Sequence changes in a minibinder against Carrier domain-containing protein

The target was Carrier domain-containing protein from Mycoplasma nasistruthionis.

Target sequence: MEIYILTMKSLVTNIYKSILNTNIKKIIRKKFTTLFLRLLYNYNMEERKLIIINELKRLSKKTNISEDDIIRDLGVDSLDLAELLFEAEERFGVSISDDQLRDVKTVKDIISMFTN

Starting binder sequence: SLKILFFALFFSSLILKILDIADEFEDDDDDEEEFEEKVADAFASEIENYPEEVKPFLTYLSSTLPNLPPEQQVSVVYDFLESAVDDDDDDDDD

Predicted complex (target, then binder):
Amino acid sequence: MEIYILTMKSLVTNIYKSILNTNIKKIIRKKFTTLFLRLLYNYNMEERKLIIINELKRLSKKTNISEDDIIRDLGVDSLDLAELLFEAEERFGVSISDDQLRDVKTVKDIISMFTN
Amino acid sequence: SLKILFFALFFSSLILKILDIADEFEDDDDDEEEFEEKVADAFASEIENYPEEVKPFLTYLSSTLPNLPPEQQVSVVYDFLESAVDDDDDDDDD
């Protein structure tokens, strides 16, 4: 605990000295704002992936699922899969086309519907 | 991984909060102690929710940053946090 606080105080002091110039402050704010938004997007996409994988684990009763796994081989019935996809559409605000549904073969195919 | 992204997100948000606090201070060097206390209070508030698994990264930063000039410390933190994004990020050309 205390070593983290001391490290942060040192960093804060050095940031303060660096931002005394208003132009430098604007540059740093722009860089970190852009970085924050990129990180937020990536964090949300990884969270979606984990949610989908955990639901597939629950429906298949398997402890390990790979992105390369074929959905048909997981033993998930079609009604449970349709419910998963519908709930994911609602939760993540993504519309899935009939062409995407028809072309689904692997776990990666499902993950890709909601992460890009 | 999700843990690394969470840490990077936490730290980048903390940097932005530091800049917001800095905007409240005039161009007056006499307020450095007040600035440091406000940032320490904001940091203490955030660290209460801090995941234990990111402590090694903070230990790494605490051992590395003091050996650098102040202007390089911000750049090193930025580069470290940016590495949490995909290694093959097409948007990050040098």
């Amino acid at each position: 605990m205390e070593i983290y606080i001391l490290t942060m105080k040192s960093l804060v002091t050095n940031i303060y000295k660096s931002i005394l110039n208003t132009n430098i402050k604007k540059i740093i704010r722009k860089k970190f704002t852009t970085l924050f938004l990129r990180l937020l997007y990536n964090y949300n996409m990884e969270e979606r992936k984990l949610i989908i994988i955990n639901e597939l684990k629950r429906l298949s009763k398997k402890t390990n699922i790979s992105e390369d796994d074929i959905i048909r081989d997981l033993g998930v019935d079609s009604l449970d899969l349709a419910e998963l996809l519908f709930e994911a559409e609602e939760r993540f605000g993504v519309s899935i086309s009939d062409d995407q549904l028809r072309d689904v073969k692997t776990v990666k195919d499902i993950i890709s519907m909601f992460t890009n | 991984s999700l843990k690394i992204l969470f840490f990077a997100l936490f730290f980048s948000s903390l940097i932005l909060k530091i800049l917001d606090i800095a905007d409240e201070f005039e161009d007056d060097d006499d307020d450095e102690e007040e600035f440091e206390e406000k940032v320490a209070d904001a940091f203490a508030s955030e660290i209460e929710n801090y995941p234990e698994e990111v402590k090694p990264f903070l230990t790494y930063l605490s051992s590395t940053l003091p050996n650098l000039p102040p202007e390089q410390q911000v750049s090193v933190v930025y580069d470290f946090l940016e590495s949490a994004v995909d290694d093959d990020d097409d948007d990050d050309d040098d």

All structures and outcomes here were computed predictions, untested by experiment.

The first mutant changed binder L to I at position 14 and D to E at position 29, neither in steady contact with the target. It was predicted to associate about as readily as the starting design, which remained the parent sequence. The new side chains made no steady contacts either.

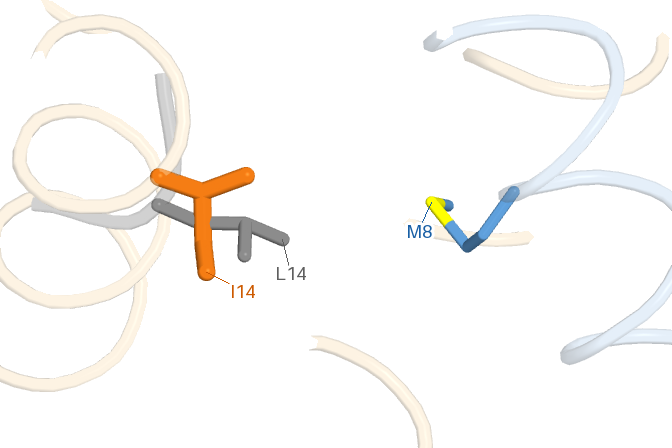
L to I at position 14 near target M8, with the old side chain gray, the new one orange and target residues blue. Each close-up shows one of several predicted models, with close polar atoms joined by dashes; the text goes by what most predictions agree on, which may be fewer bonds.

Next came A to L at position 8 and L to H at position 16, in the binder's first helix. A8 had touched target L39, and L16 target F32, T33 and F36. The parent sequence stayed by far the better predicted binder. No reliable binding arrangement emerged; crowding at position 8 or a polar histidine against aromatic rings could have been responsible.

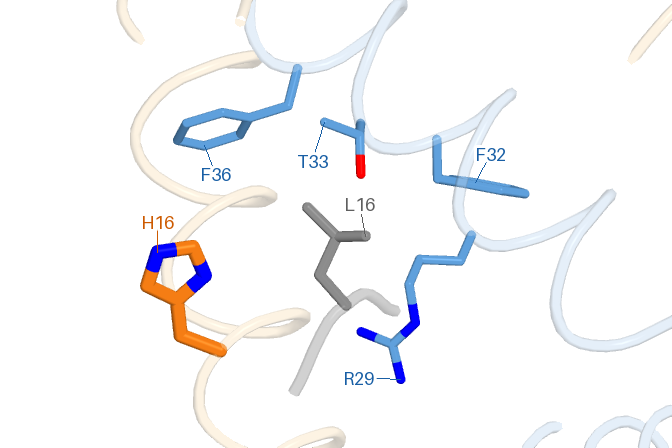
L to H at position 16, overlaid on the earlier pose, with target R29, F32, T33 and F36.

D to T at position 23 was paired with F to Y at position 43. Binder D23 had formed salt bridges with target K25 and R29, while F43 lay against target I5 and M8. The mutant was expected to bind far less avidly than the parent sequence and could not be placed confidently. Either the lost charge or a hydroxyl in a nonpolar patch might have mattered.

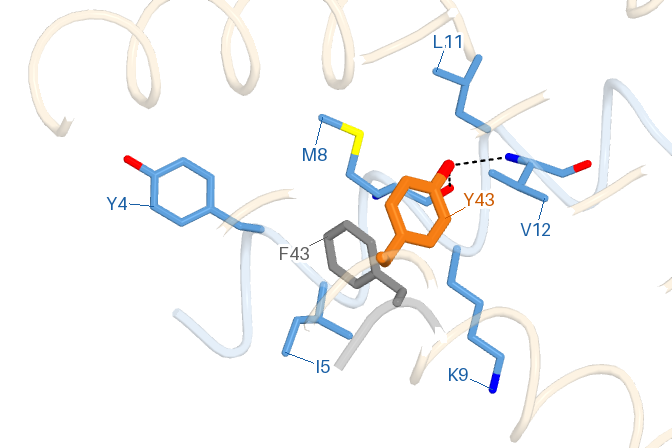
F to Y at position 43, with target Y4, I5, M8 and neighbors.

L to I at position 81 altered a residue of the fourth helix that rested on target F32 and L35. The predicted effect was much weaker binding, with no dependable pose. Since the two side chains are the same size, branching next to the backbone probably suited this helical site poorly.

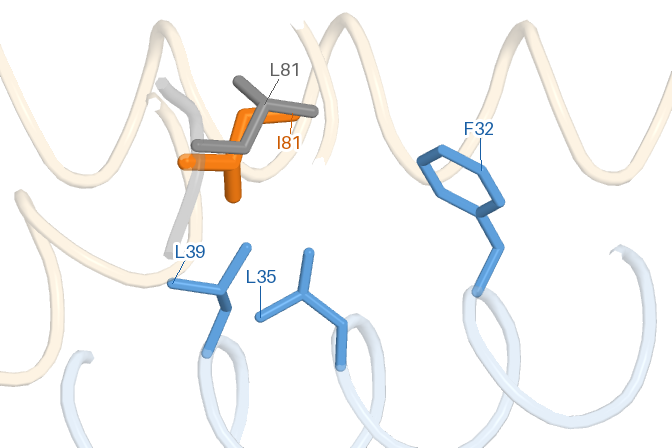
L to I at position 81, with target F32, L35 and L39.

Y to F at position 78 removed the hydroxyl from a ring lying against target K31, F32 and L35. In essence, this reduced predicted binding, so tyrosine stayed. Phenylalanine touched the same residues, leaving the hydroxyl's apparent value unexplained.

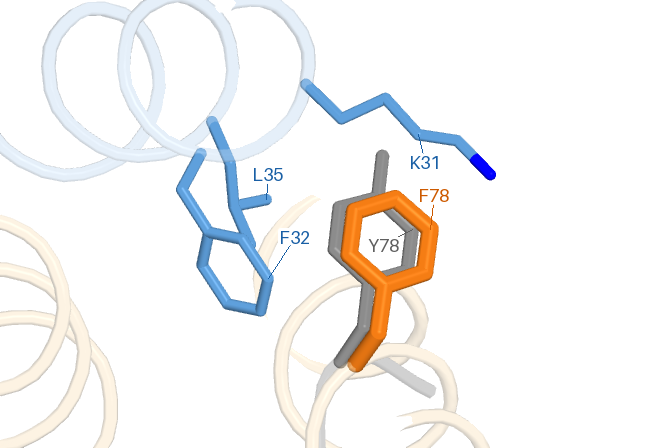
Y to F at position 78, with target K31, F32 and L35.

Q to H at position 73 replaced a glutamine that only grazed target L11 and N14. The mutant was predicted to associate more readily and became the parent sequence. H73 formed a hydrogen bond to target N14, suggesting that the rigid ring positioned a polar group better than flexible glutamine had.

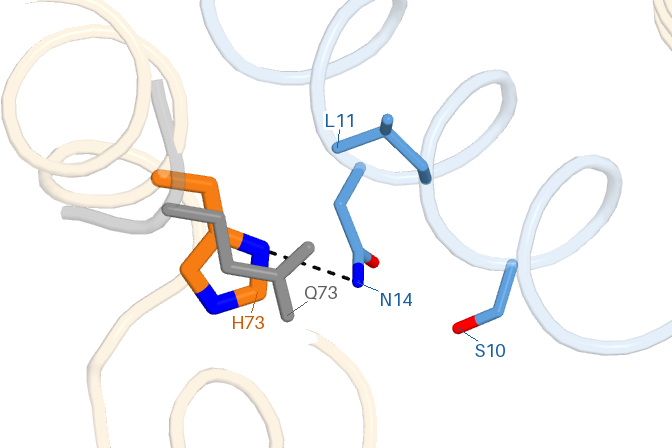
Q to H at position 73, with target S10, L11 and N14.

L to K at position 2 came with L to I at position 9. Binder L2 had contacted target Y43, E46 and L50, and L9 had nestled among target F36, L39, L40 and Y43. The parent sequence remained much the better predicted binder. The mutant had no trustworthy pose, and either added charge or altered branching could have disrupted this largely hydrophobic stretch.

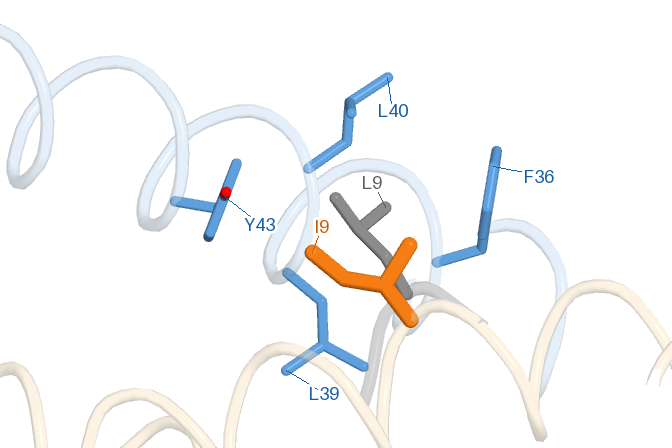
L to I at position 9, with target F36, L39, L40 and Y43.

The next replacements were F to D at position 11 and P to Q at position 70. Binder F11 had covered target M8 and L11, while P70 brushed target N14. This mutant was expected to bind far less avidly, and its placement was uncertain. A carboxylate facing nonpolar residues was a plausible cause, though losing the proline was not tested separately.

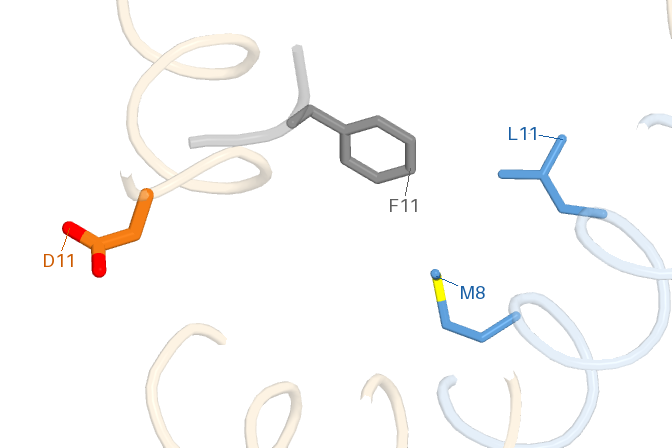
F to D at position 11, overlaid on the earlier pose, with target M8 and L11.

A to M at position 8 and I to V at position 15 changed residues touching target L39 and F32, respectively. The computed effect was weaker binding, and the pair was dropped. Both contacts persisted and binder V15 also reached target I15, but binder E82 lost contact with target L35. These shifts did not clearly explain the decline.

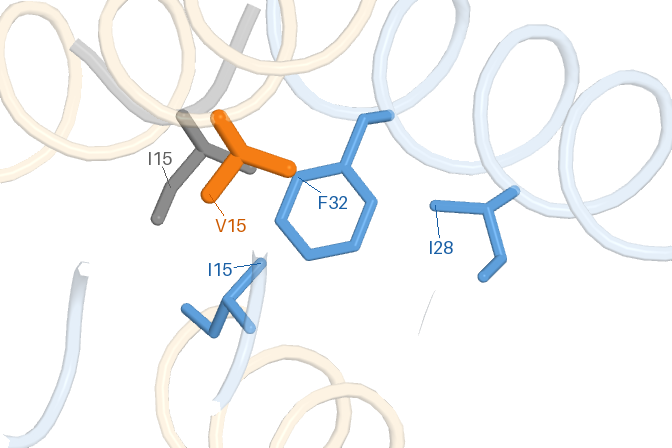
I to V at position 15, with target I15, I28 and F32.

I to V at position 47 accompanied D to K at position 88. Binder I47 had no steady target contact, and D88, in a loop, sat near the like-charged target E46. Together they sharply reduced predicted binding, leaving no reliable pose. Relieving the repulsion might have been expected to help, so the old contacts offered no explanation.

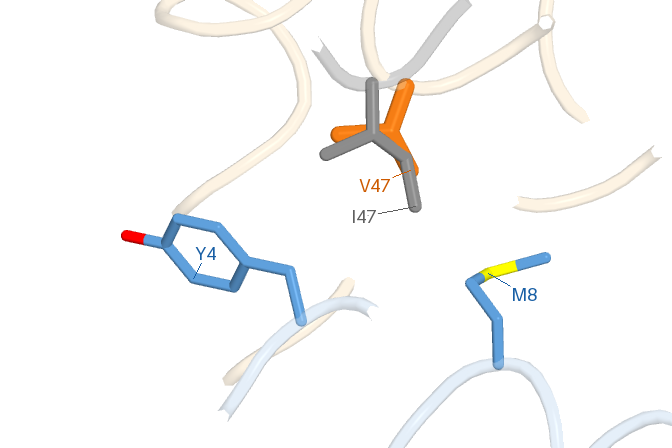
I to V at position 47, overlaid on the earlier pose, with target Y4 and M8.

L to I at position 5 changed a leucine lying against target N42, Y43 and E46. The mutant was predicted to associate far less readily than the parent sequence and had no well-defined pose. As at position 81, leucine's shape or its greater preference for helices seemed to matter beyond hydrophobicity.

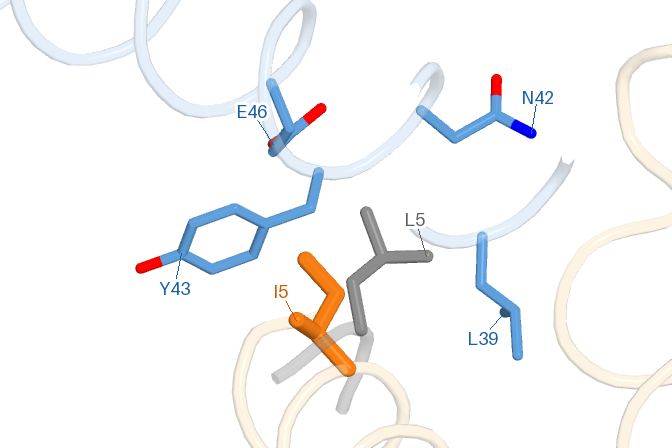
L to I at position 5, overlaid on the earlier pose, with target L39, N42, Y43 and E46.

L to I at position 19 was combined with E to L at position 32. Binder L19 had touched target I19, I28 and R29, with a backbone hydrogen bond to R29, and E32 had rested on target Y16. The parent sequence was outperformed in the prediction, and both replacements were kept. Binder I19 lost the hydrogen bond but added target K25. Target Y16 now met binder L32, A22 and F25, though no longer F35. More hydrophobic cover for that tyrosine may have helped, but neither replacement was isolated.

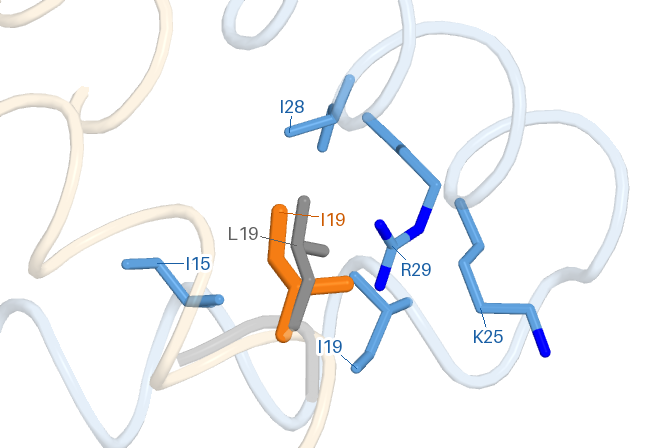
L to I at position 19, with target I15, I19, K25, I28 and R29.

E to Y at position 82 replaced a glutamate that touched target L35 and formed a salt bridge with target R38. The mutant was expected to bind about as well as the parent sequence and was not kept. Y82 lay against both residues and hydrogen-bonded to R38, perhaps offsetting the lost charge pair.

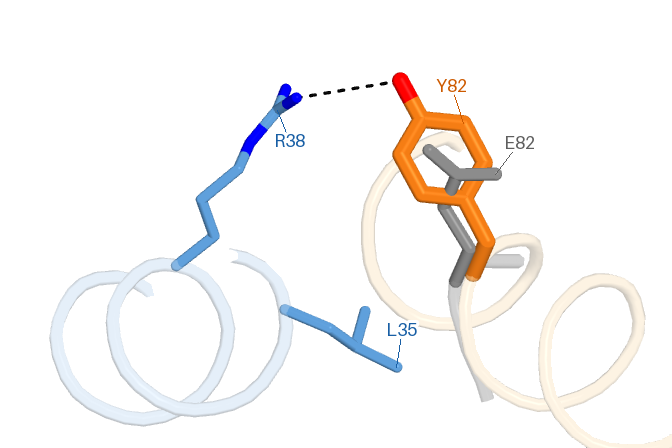
E to Y at position 82, with target L35 and R38.

I to E at position 47 changed a residue that by now contacted target M1 and Y4. Predicted binding became neither stronger nor weaker, and the parent sequence stood. Binder E47 retained only target M1, while binder Y50 picked up target Y4, possibly compensating.

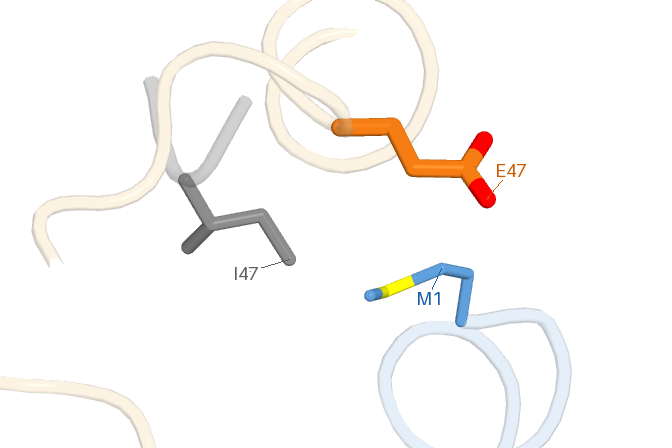
I to E at position 47 beside target M1, with the old binder overlaid on the new pose.

H to Y at position 73 replaced the histidine hydrogen-bonded to target N14. Put simply, this greatly reduced predicted binding. Y73 lay against target L11 without that bond, the pose shifted, and binder L2 lost target E46, E47 and L50. The larger ring probably could not reproduce histidine's geometry.

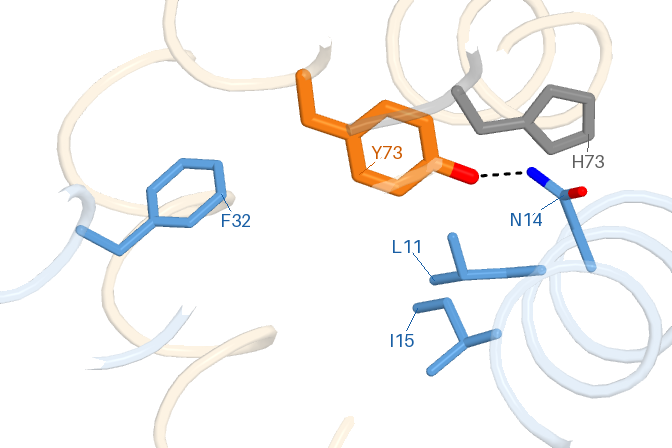
H to Y at position 73 near target L11, N14, I15 and F32, with the old binder overlaid on the new pose.

F to V at position 43 and A to M at position 44 changed neighbors in the second helix that touched target M8 and I5, respectively. The mutant was predicted to associate more readily and became the parent sequence. V43 kept its contact, while M44 spanned target M1, Y4 and I5. Binder L58 gained target M8, and binder E36 took over target K9 from A40. Redistributing bulk may have improved the fit, although the two contributions could not be separated.

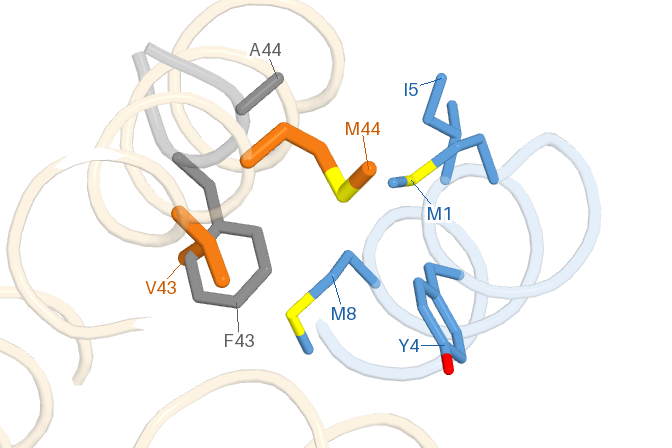
A to M at position 44 and F to V at position 43, with target M1, Y4, I5 and M8.

L to I at position 2 altered a contact with target Y43, E46, E47 and L50. The parent sequence was matched as a predicted binder and was retained. Isoleucine kept all those partners, perhaps because a helix end accommodates branching more easily. Elsewhere, binder D23 lost its salt bridge to target R29.

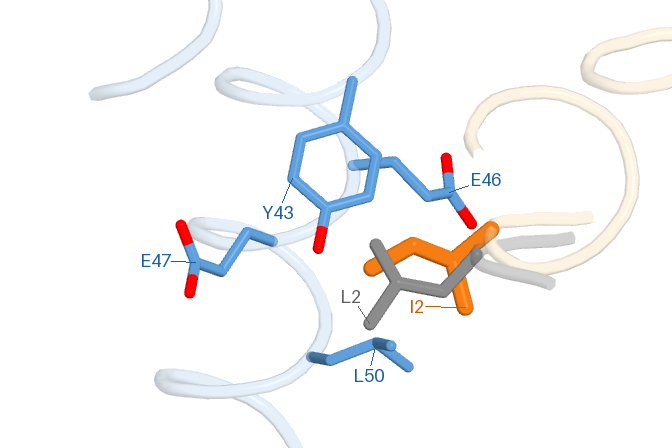
L to I at position 2, with target Y43, E46, E47 and L50.

I to V at position 15, now alone, shortened a side chain touching target F32. The mutant was expected to bind about as well as the parent sequence and was not adopted. Valine still reached F32, though binder D23 again lost its bridge to target R29. This tolerance implicated A to M at position 8 in the earlier pair, tentatively, since the parent sequence had changed.

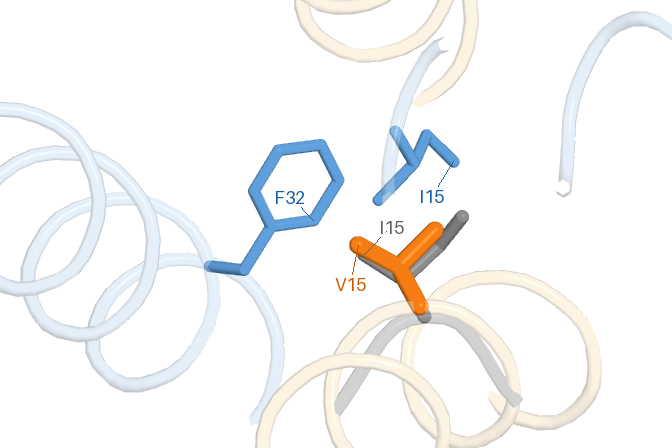
I to V at position 15, with target I15 and F32.

The best design overall carried I19, L32, V43, M44 and H73. It had a confidently modelled interface and was predicted to bind far better than the start.

Final binder sequence: SLKILFFALFFSSLILKIIDIADEFEDDDDDLEEFEEKVADAVMSEIENYPEEVKPFLTYLSSTLPNLPPEQHVSVVYDFLESAVDDDDDDDDD

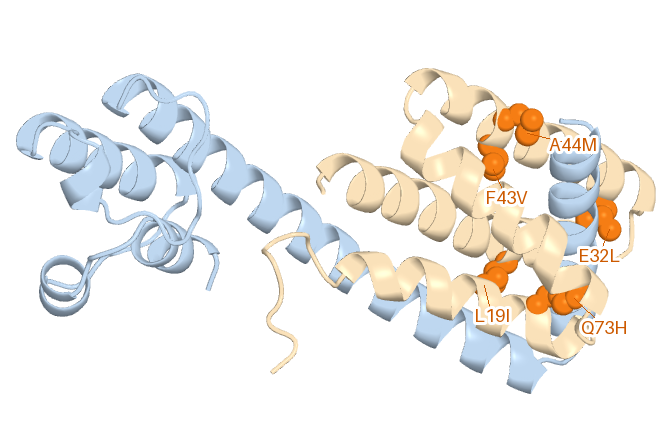
The final complex, with the target pale blue, the binder pale orange and side chains that differ from the start as orange spheres.

The predictions favored a broad hydrophobic face, with binder L5, L9, L16, Y78 and L81 along the target stretch from F32 to Y43, and binder F11 over target M8 and L11. Leucine was preferred to isoleucine at positions 5 and 81, and tyrosine to phenylalanine at 78. Two nonpolar binder pairs were also favored: I19 with L32, near target I28 and Y16, and V43 with M44, against the target's N-terminal residues. Among polar contacts, histidine at 73 suited target N14 better than glutamine or tyrosine, while acidic binder D20, D23 and E82 met the basic target residues K25, R29 and R38.

Positions 2 and 15 tolerated similar aliphatic residues, 47 accepted glutamate, and 82 accepted tyrosine. The predictions argued against isoleucine at 5 or 81 and tyrosine at 73. On the less certain evidence of paired replacements, they also discouraged a larger residue at 8, isoleucine at 9, polar residues at 11 or 16, threonine at 23 with tyrosine at 43, and valine at 47 with lysine at 88.